The target is a NUDIX hydrolase from a Planctomycetales bacterium.

Target sequence: MPKRADDSMQRIPQVCVIPYRVVNDAWEFCLITSLKKKRWIFPKGIVDPGETPPESGLKEAWEEAGLRGEIVGPVIGRLSDEKWGAKLELDVLIMRVDEVATEWPEATLRERCWLNGRDAMERLHRQDVQHVFQAARQWLFHGSC

Starting minibinder: SVEMLREFLRKSDEQLESIYQALRAKVSEARAAAERGGEEARRNYRFRQEPLHRFKKHALKLD

Here is the predicted structure of the unmutated complex.
């Protein structure tokens, strides 16, 4: 029996990063707009062969949002989707942002904003993303040093 | 690249679906040939997967 695992049935590992910074004791989170529907999202992308999820996450944060920094903490949650005949499995990571660029690869395609946690929560349209964002905030407020 | 993302963004959902199905058909054909055997057929199968992978990479960024 032929395997049904053509490319449309394959799992594609992805990463999503929740970027944060602390400015004057205020926690801020970075959102960007998606390219087609202009919805507010966190940076995300495919984990390329030979990369770890943290490596791919930092790369996507740079390409999409102009951010540099490092991944902190554990995989805080997972999201799933199905598109182009593939199952997408996204590890959600937290990123401490050390640098915010004014010019970056996708700057002409996307808007970028910094929001406190409450306003960021309200901008996100998917409940599953809101749930993992809440988990990330809880980890940051109670688990980070 | 940004230029490639702009090209994808200009396409309708119907156009993207048509491209996807054409690439998928090429991979499926190459897979069937590889299952019949031969190193050339297996190499072609791996080769045909690259354009489909690149398509998905750009198309997924649209969301």
């Amino acid at each position: 029996m032929p395997k049904r695992a053509d490319d449309s049935m394959q799992r594609i590992p992805q990463v999503c990063v929740i970027p944060y910074r602390v400015v004057n004791d205020a926690w801020e989170f970075c959102l960007i707009t998606s390219l087609k529907k202009k919805r507010w999202i966190f940076p995300k992308g495919i984990v390329d062969p030979g990369e770890t999820p943290p490596e791919s996450g930092l790369k996507e944060a740079w390409e999409e949002a102009g951010l540099r920094g490092e991944i902190v903490g554990p995989v805080i949650g997972r999201l799933s989707d199905e598109k182009w005949g593939a199952k997408l499995e996204l590890d959600v990571l937290i990123m401490r942002v050390d640098e915010v660029a004014t010019e970056w690869p996708e700057a002409t395609l996307r808007e970028r904003c910094w929001l406190n946690g409450r306003d960021a929560m309200e901008r996100l349209h998917r409940q599953d993303v809101q749930h993992v964002f809440q988990a990330a905030r809880q980890w940051l407020f109670h688990g980070s040093c | 690249s940004v230029e490639m993302l702009r090209e994808f963004l200009r396409k309708s959902d119907e156009q993207l679906e048509s491209i996807y199905q054409a690439l998928r058909a090429k991979v499926s054909e190459a897979r069937a040939a590889a299952e019949r055997g031969g190193e050339e057929a297996r190499r072609n199968y791996r080769f045909r997967q690259e354009p489909l992978h690149r398509f998905k990479k750009h198309a997924l960024k649209l969301d």

All structures and binding effects here are computed, not measured, and may be mistaken.

## Mutant 1

The edits are aspartate 13 to tyrosine, glutamate 17 to isoleucine and tyrosine 20 to methionine. In the binder's second helix, Asp13 forms a salt bridge with target Lys36, Glu17 grazes target Trp84, and Tyr20 lies against that tryptophan, hydrogen bonding to its backbone.

Once these edits are in, predicted affinity is far lower. No reliable bound arrangement emerges; losing both a charge pair and an aromatic contact may be responsible.

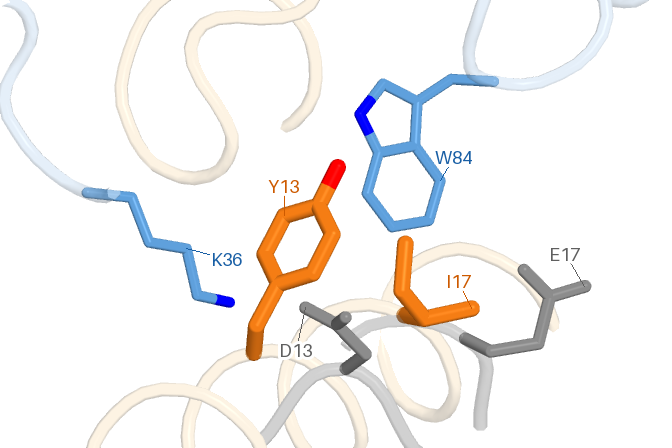
Aspartate 13 to tyrosine and glutamate 17 to isoleucine, overlaid on the earlier pose near target Lys36 and Trp84, with old side chains gray, new ones orange and target residues blue. Throughout, dashed lines are the polar contacts of just the one model drawn; only those that persist from model to model count as bonds in the text.

## Mutant 2

The starting design takes tyrosine 20 to phenylalanine, lysine 56 to serine and aspartate 63 to glutamate. Tyr20 meets target Trp84, while Lys56 and the terminal Asp63 pair with target Asp7 and Lys83, respectively.

For this mutant, predicted affinity rises, and it becomes the incumbent. Phe20 nestles among target Ile12, Trp84 and Ala86, a greasy patch that plausibly suits a ring without a hydroxyl. Ser56 gives up its salt bridge, Glu63 pairs with target Lys44, and binder Asp13 switches to target Lys83 and Trp84. No single edit can be credited.

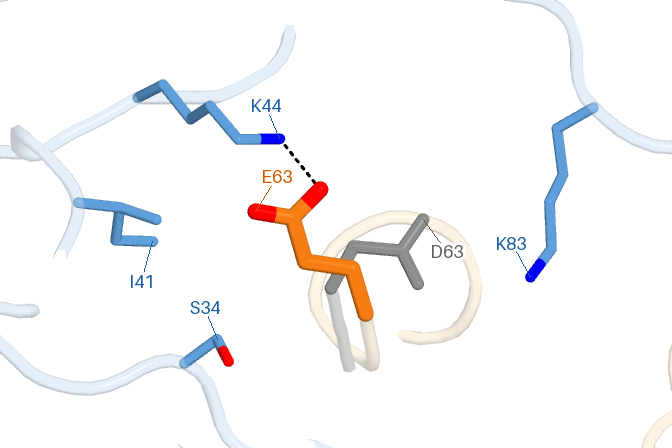
Aspartate 63 to glutamate, with target Ser34, Ile41, Lys44 and Lys83.

## Mutant 3

This mutant combines arginine 6 to asparagine, leucine 9 to aspartate, phenylalanine 20 to leucine and leucine 62 to alanine. Arg6 hydrogen bonds to target Thr108, Leu9 and Leu62 lean on the target's Leu35–Lys36 loop, and Phe20 covers the Ile12 patch.

The edits leave a much weaker predicted binder. Asn6, Asp9 and Ala62 only skim the target, and Leu20 keeps just Trp84. Shrinking these side chains probably sacrifices too much buried surface.

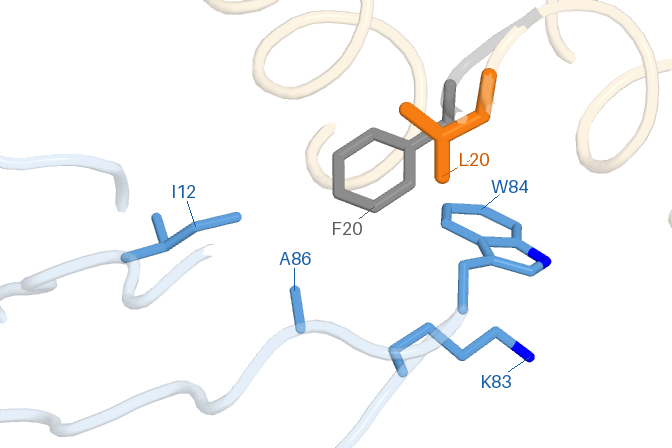
Phenylalanine 20 to leucine, with target Ile12, Lys83, Trp84 and Ala86.

## Mutant 4

The edits are valine 27 to alanine, phenylalanine 55 to tyrosine, lysine 57 to asparagine and lysine 61 to glycine. Val27 and Phe55 make little or no contact. From the third helix, Lys57 pairs with target Asp48 and Glu60, and Lys61 with target Glu60, Glu63, Glu64 and Glu106.

The predicted affinity class is severely compromised. Asn57 hydrogen bonds to target Ile46 and Glu60, but both lysines' salt bridges vanish. This acidic region likely needs positive partners.

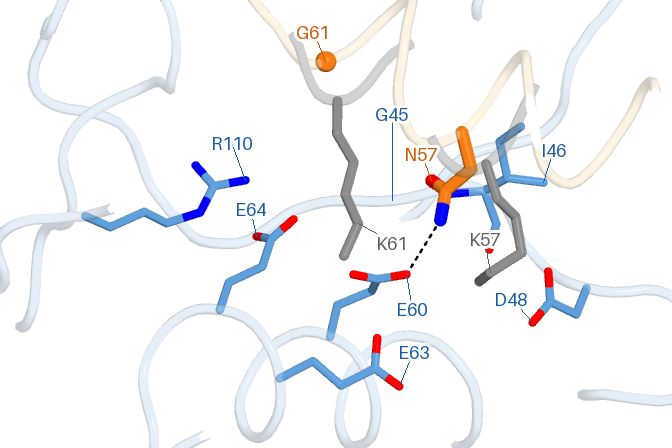
Lysine 57 to asparagine and lysine 61 to glycine, with target Asp48, Glu60, Glu63 and Glu64.

## Mutant 5

Next come arginine 6 to leucine, serine 28 to tyrosine, leucine 60 to valine and glutamate 63 to aspartate. Arg6 meets target Thr108 and Leu109, Ser28 is free, Leu60 contacts target Ile12, Lys83 and Trp84, and Glu63 pairs with target Lys44.

The model says the interface is about as strong, so the incumbent stays. Leu6 keeps target Leu109, Val60 finds target Ile46 and Leu88, and Asp63 returns to target Lys83. Similar contacts seem to replace those lost.

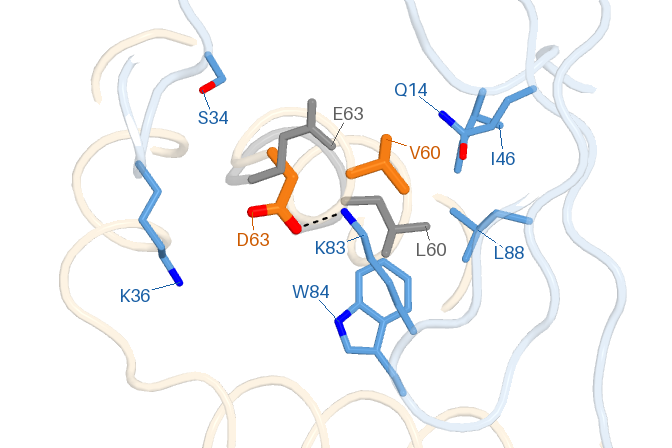
Leucine 60 to valine and glutamate 63 to aspartate, with target Ile46, Lys83, Trp84 and Leu88.

## Mutant 6

The edits are valine 2 to asparagine, serine 56 to methionine, lysine 57 to phenylalanine and lysine 61 to asparagine. Val2 rests on target Glu106 and Leu109, Ser56 brushes target Ile46, and both lysines face the acidic region.

With these in place, affinity is expected to be far lower. The binder shifts, with Met56 reaching target Leu88, Phe57 lying on target Ile46, and Asn61 hydrogen bonding to target Glu64. The added packing apparently cannot replace the charge pairs.

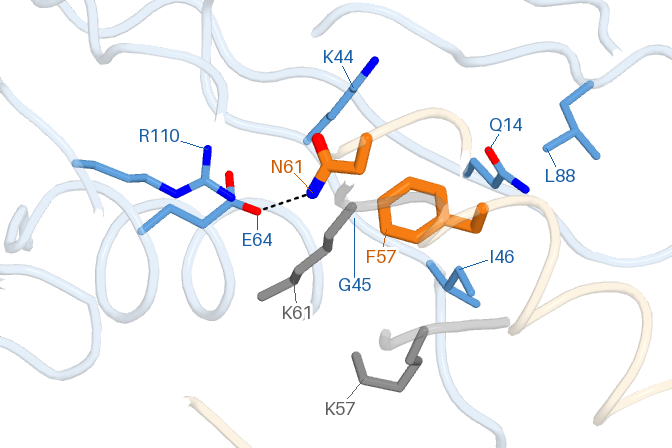
Lysine 61 to asparagine and lysine 57 to phenylalanine, with target Lys44, Ile46 and Glu64.

## Mutant 7

This mutant carries arginine 6 to lysine, lysine 57 to isoleucine, leucine 62 to alanine and glutamate 63 to asparagine. The old residues engage target Thr108, Asp48, Lys36 and Lys44, respectively.

Computed affinity relative to the incumbent falls steeply. The pose moves, Ile57 meets target Ile12 and Ile46, and Ala62 and Asn63 make only glancing contact. Losing salt bridges and loop packing together probably loosens the binder's C-terminal end.

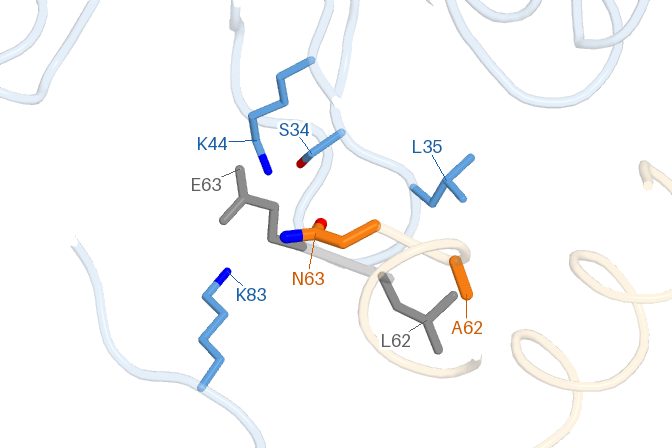
Glutamate 63 to asparagine and leucine 62 to alanine, with the old binder overlaid on the new pose near target Leu35, Lys44 and Lys83.

## Mutant 8

The edits are aspartate 13 to leucine, serine 28 to tryptophan, lysine 61 to asparagine and glutamate 63 to tyrosine. Asp13 engages target Lys83 and Trp84, Ser28 has no partner, Lys61 sits among the target's glutamates, and Glu63 pairs with target Lys44.

The set leaves a far weaker binder in the prediction, which cannot place it with any certainty. Removing charges that complement the target is a plausible cause.

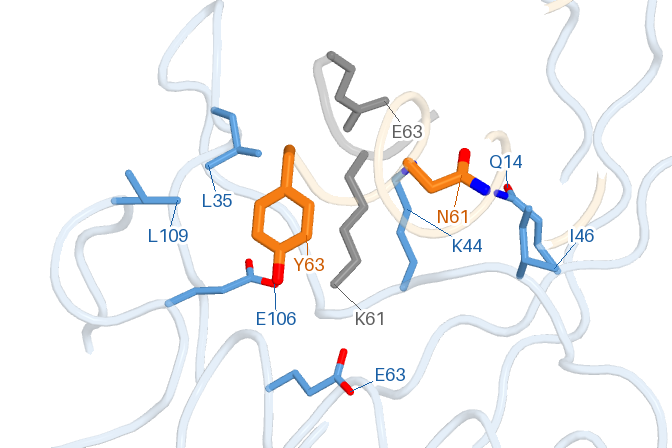
Glutamate 63 to tyrosine and lysine 61 to asparagine, overlaid on the earlier pose near target Lys44, Glu63 and Glu106.

## Mutant 9

Here the edits are leucine 16 to asparagine, glutamate 17 to aspartate and leucine 62 to isoleucine. Leu16 and Glu17 flank target Trp84, and Leu62 touches target Lys36.

The computed affinity class is heavily compromised. Ile62 still contacts the loop, but Asn16 leaves the target and Asp17 hardly reaches the tryptophan. Short polar side chains probably cover its ring poorly.

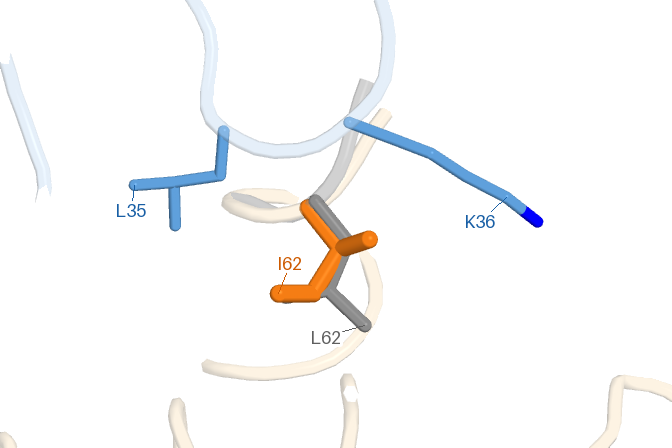
Leucine 62 to isoleucine, with target Leu35 and Lys36.

## Mutant 10

The edits are aspartate 13 to leucine, phenylalanine 20 to asparagine, alanine 59 to glutamate and lysine 61 to aspartate. Asp13, Phe20 and Ala59 surround target Trp84, while Lys61 faces the target's glutamates.

The model says the interface weakens greatly, and it offers no dependable pose. Asp61 would put an acid among acids, and Asn20 and Glu59 would bring polar groups to a nonpolar contact.

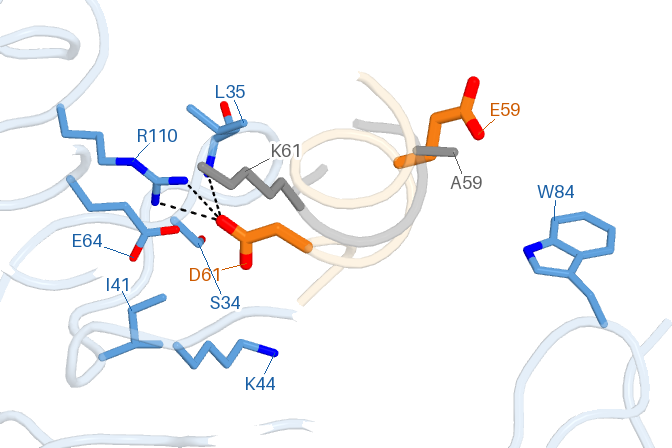
Lysine 61 to aspartate and alanine 59 to glutamate, with target Lys44, Glu64, Trp84 and Arg110.

## Mutant 11

This mutant has glutamine 21 to methionine, phenylalanine 55 to leucine and leucine 62 to asparagine. Gln21 hydrogen bonds to the backbone of target Trp84, Phe55 grazes that residue, and Leu62 lies against target Lys36.

Once these are in, predicted affinity is much lower. Met21 contacts the tryptophan without the hydrogen bond, Leu55 loses touch, and Asn62 turns toward target Lys44 and Asp81. Leaving the Lys36 loop may be the main cost.

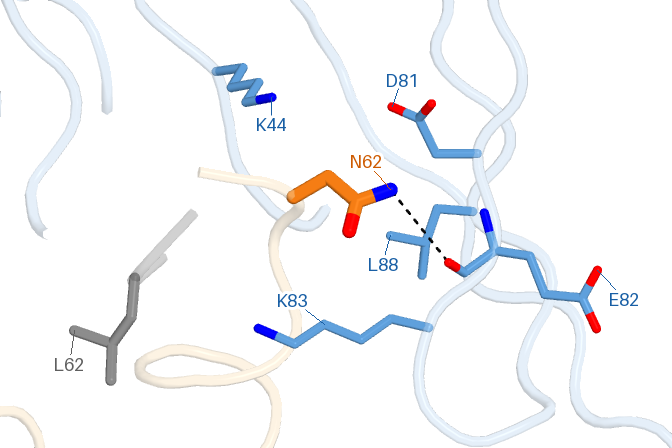
Leucine 62 to asparagine, with the old binder overlaid on the new pose near target Lys44 and Asp81.

## Mutant 12

The edits are leucine 9 to arginine, serine 28 to tyrosine and histidine 53 to lysine. Leu9 contacts target Leu35 and Lys36, and Ser28 is free. His53 lies along target Ile46, Asp48 and Pro49, hydrogen bonding to the aspartate.

For this mutant, modelled affinity falls. Arg9 keeps the loop contact but approaches target Lys38, and Lys53 retains only target Pro49. Repulsion and the lost histidine contacts could both contribute.

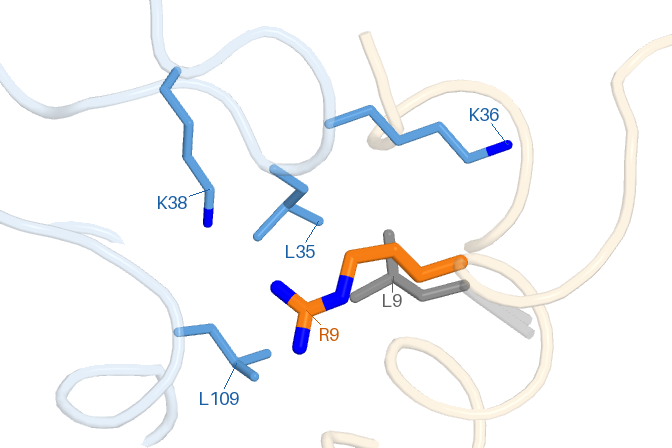
Leucine 9 to arginine, with target Leu35, Lys36 and Lys38.

## Mutant 13

The edits are aspartate 13 to glutamate, glutamate 17 to serine, proline 51 to valine and glutamate 63 to tyrosine. Asp13 engages target Lys83 and Trp84, Glu17 touches that tryptophan, Pro51 has no partner, and Glu63 pairs with target Lys44.

These edits leave a stronger predicted binder, which becomes the incumbent. Glu13 preserves the salt bridge and hydrogen bond, Ser17 still touches the tryptophan, and Val51 stays clear. Tyr63 lies against target Lys36, Lys83 and Trp84, while binder Leu60 gains target Ile46 and Leu88. The extra packing may outweigh the lost Lys44 pair. Tyr63 also appears in mutant 8, suggesting that the accompanying edits cause the trouble there.

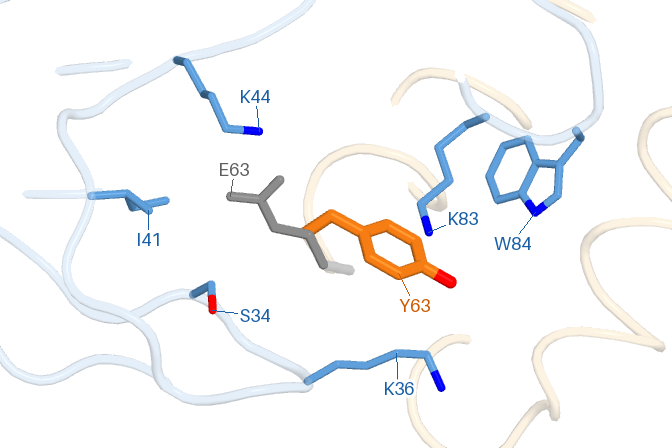
Glutamate 63 to tyrosine, with target Lys36, Lys44, Lys83 and Trp84.

## Mutant 14

The new incumbent takes leucine 9 to tyrosine, alanine 59 to valine and leucine 60 to valine. Leu9 meets the target's Lys36 loop, Ala59 touches target Trp84, and Leu60 spans target Ile12, Ile46, Lys83, Trp84 and Leu88.

The predicted affinity class is badly compromised. Tyr9 and Val59 keep their partners, Val60 retreats to target Gln14, Lys44 and Ile46, and binder Glu13 and Leu16 lose contacts with the tryptophan. Since mutant 5 tolerates Val60, added bulk at 9 or 59 may share the blame.

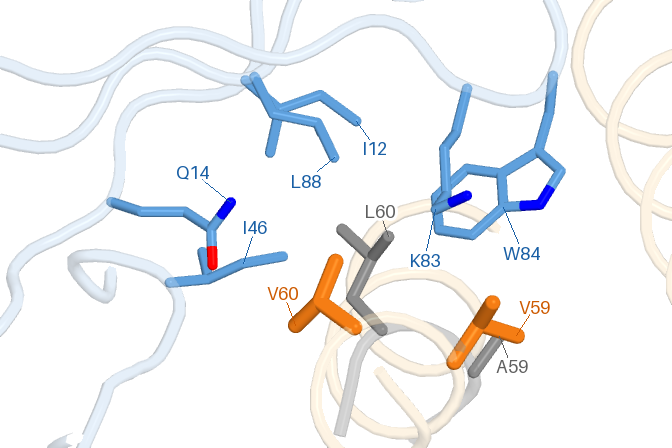
Leucine 60 to valine and alanine 59 to valine, with target Ile12, Ile46, Trp84 and Leu88.

## Mutant 15

The edits are glutamate 13 to aspartate, arginine 24 to serine, leucine 52 to valine and lysine 57 to arginine. Glu13 pairs with target Lys83, Arg24 and Leu52 lie near target Gln10, and Lys57 pairs with target Asp48.

The model leaves interface strength roughly intact, and the incumbent stands. Asp13 switches to target Lys36, Ser24 and Val52 approach target Met9, and Arg57 bridges target Asp48, Glu60 and Glu63. Conserving the charges at 13 and 57 may be enough.

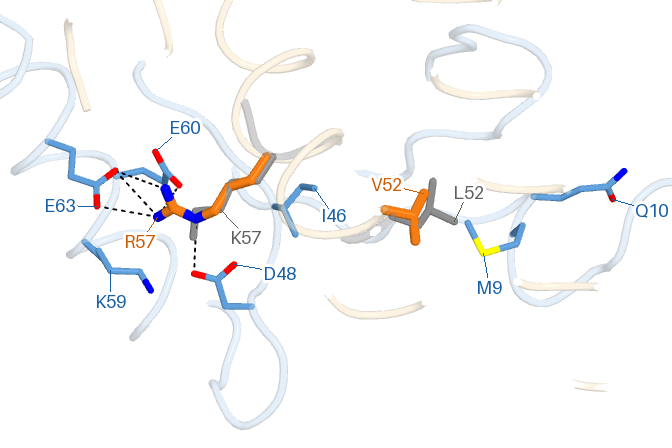
Lysine 57 to arginine and leucine 52 to valine, with target Met9, Asp48, Glu60 and Glu63.

## Mutant 16

This mutant combines glutamate 3 to aspartate, glutamine 21 to asparagine and glutamate 50 to arginine. Only Gln21 contacts the target, through the backbone of Trp84.

With these edits, expected affinity is essentially unchanged, and they are not kept. Asn21 makes the same hydrogen bond and the other positions stay off the interface, which likely explains the tie.

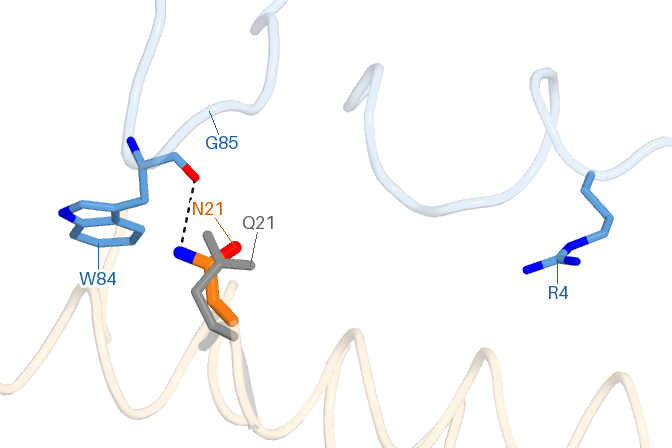
Glutamine 21 to asparagine, with target Arg4, Trp84 and Gly85.

## Mutant 17

The edits are leucine 9 to isoleucine, phenylalanine 20 to valine and lysine 57 to histidine. Leu9 contacts the target's Lys36 loop, Phe20 covers target Ile12, Trp84 and Ala86, and Lys57 pairs with target Asp48.

Predicted affinity relative to the incumbent drops sharply. Ile9 stays on the loop, Val20 reaches only the tryptophan, and His57 trades the salt bridge for a hydrogen bond. Lost ring surface and lost charge are both plausible causes.

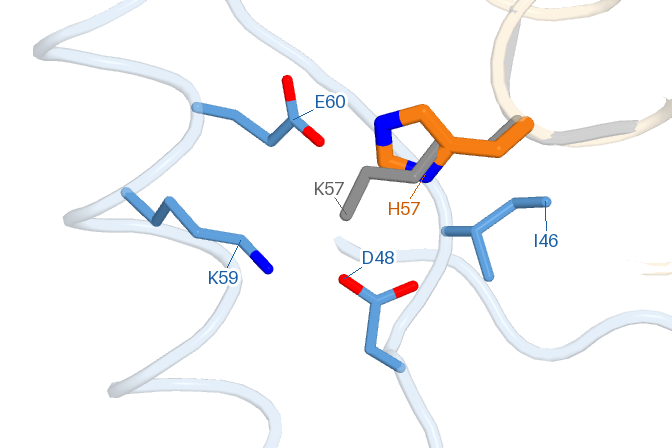
Lysine 57 to histidine, with target Ile46, Asp48, Lys59 and Glu60.

## Mutant 18

Next are leucine 5 to arginine, arginine 6 to methionine, serine 17 to alanine and glutamine 21 to arginine. Leu5 rests on target Leu35, Glu106 and Leu109, Arg6 meets target Thr108 and Leu109, and Ser17 and Gln21 contact target Trp84.

The edits leave a weaker modelled binder. Arg5 gains a salt bridge with target Glu106 and Ala17 keeps its contact, but Met6 only skims target Leu109 and Arg21 disengages. The new charge pair apparently fails to repay those losses.

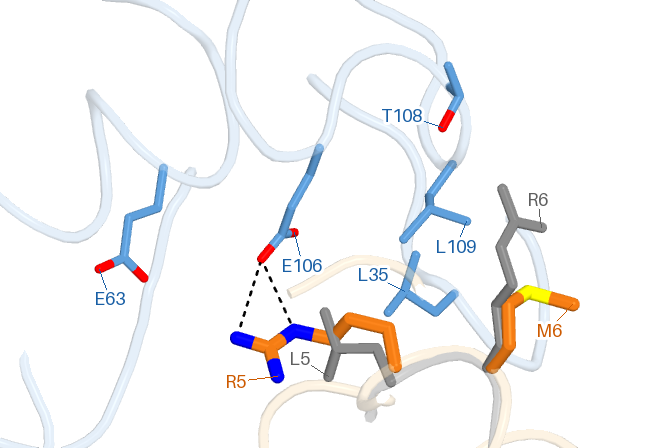
Leucine 5 to arginine and arginine 6 to methionine, with target Leu35, Glu106, Thr108 and Leu109.

## Mutant 19

The edits are glutamate 13 to aspartate, arginine 24 to alanine and alanine 25 to glycine. Glu13 engages target Lys83 and Trp84, Arg24 contacts target Gln10 and the Ser8 backbone, and Ala25 is free.

The predicted affinity class is about unaltered, so the incumbent remains. Asp13 only brushes target Lys36 and Trp84, while Ala24 keeps target Gln10. The contacts do not explain why losing the salt bridge costs so little.

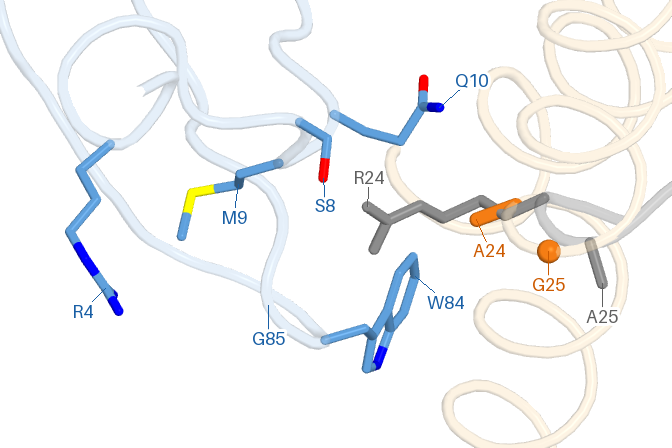
Arginine 24 to alanine and alanine 25 to glycine, with target Ser8, Met9 and Gln10.

## What the predictions favor

The best design is mutant 13, which also inherits Phe20 and Ser56 from mutant 2. It has a confidently modelled interface and is predicted to bind far better than the start.

Final sequence: SVEMLREFLRKSEEQLSSIFQALRAKVSEARAAAERGGEEARRNYRFRQEVLHRFSKHALKLY

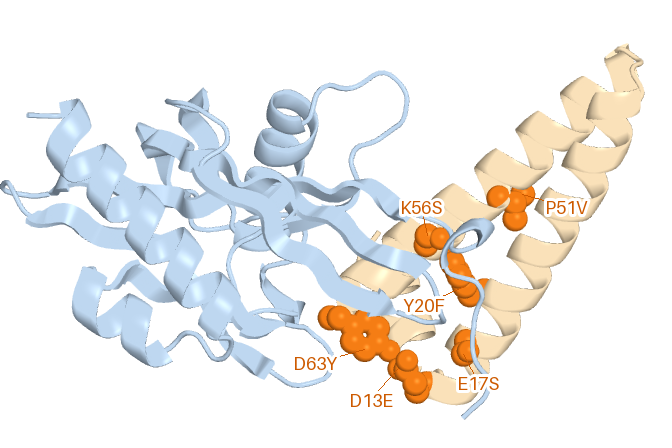
The final complex, with the target pale blue, the binder pale orange and side chains that differ from the start as orange spheres.

Because edits come in groups, these preferences are inferences. Around target Trp84, the predictions favor an aromatic ring at binder position 20, preferably phenylalanine, with Leu16, a small Ala59 and a hydrophobic residue at 60. Position 13 favors an acid, and position 63 takes tyrosine or an acid beside the target's lysines.

The target's acidic region favors binder Lys61 and lysine or arginine at 57. Its Leu35–Lys36 loop favors leucines at binder positions 9 and 62, with nonpolar contact from 5 and 6 extending to target Leu109. Binder positions 3, 24, 25 and 50 appear tolerant.

The changes to avoid are removing the charge at 13, 57 or 61, replacing the ring at 20, and putting short polar side chains at 9, 16 or 62.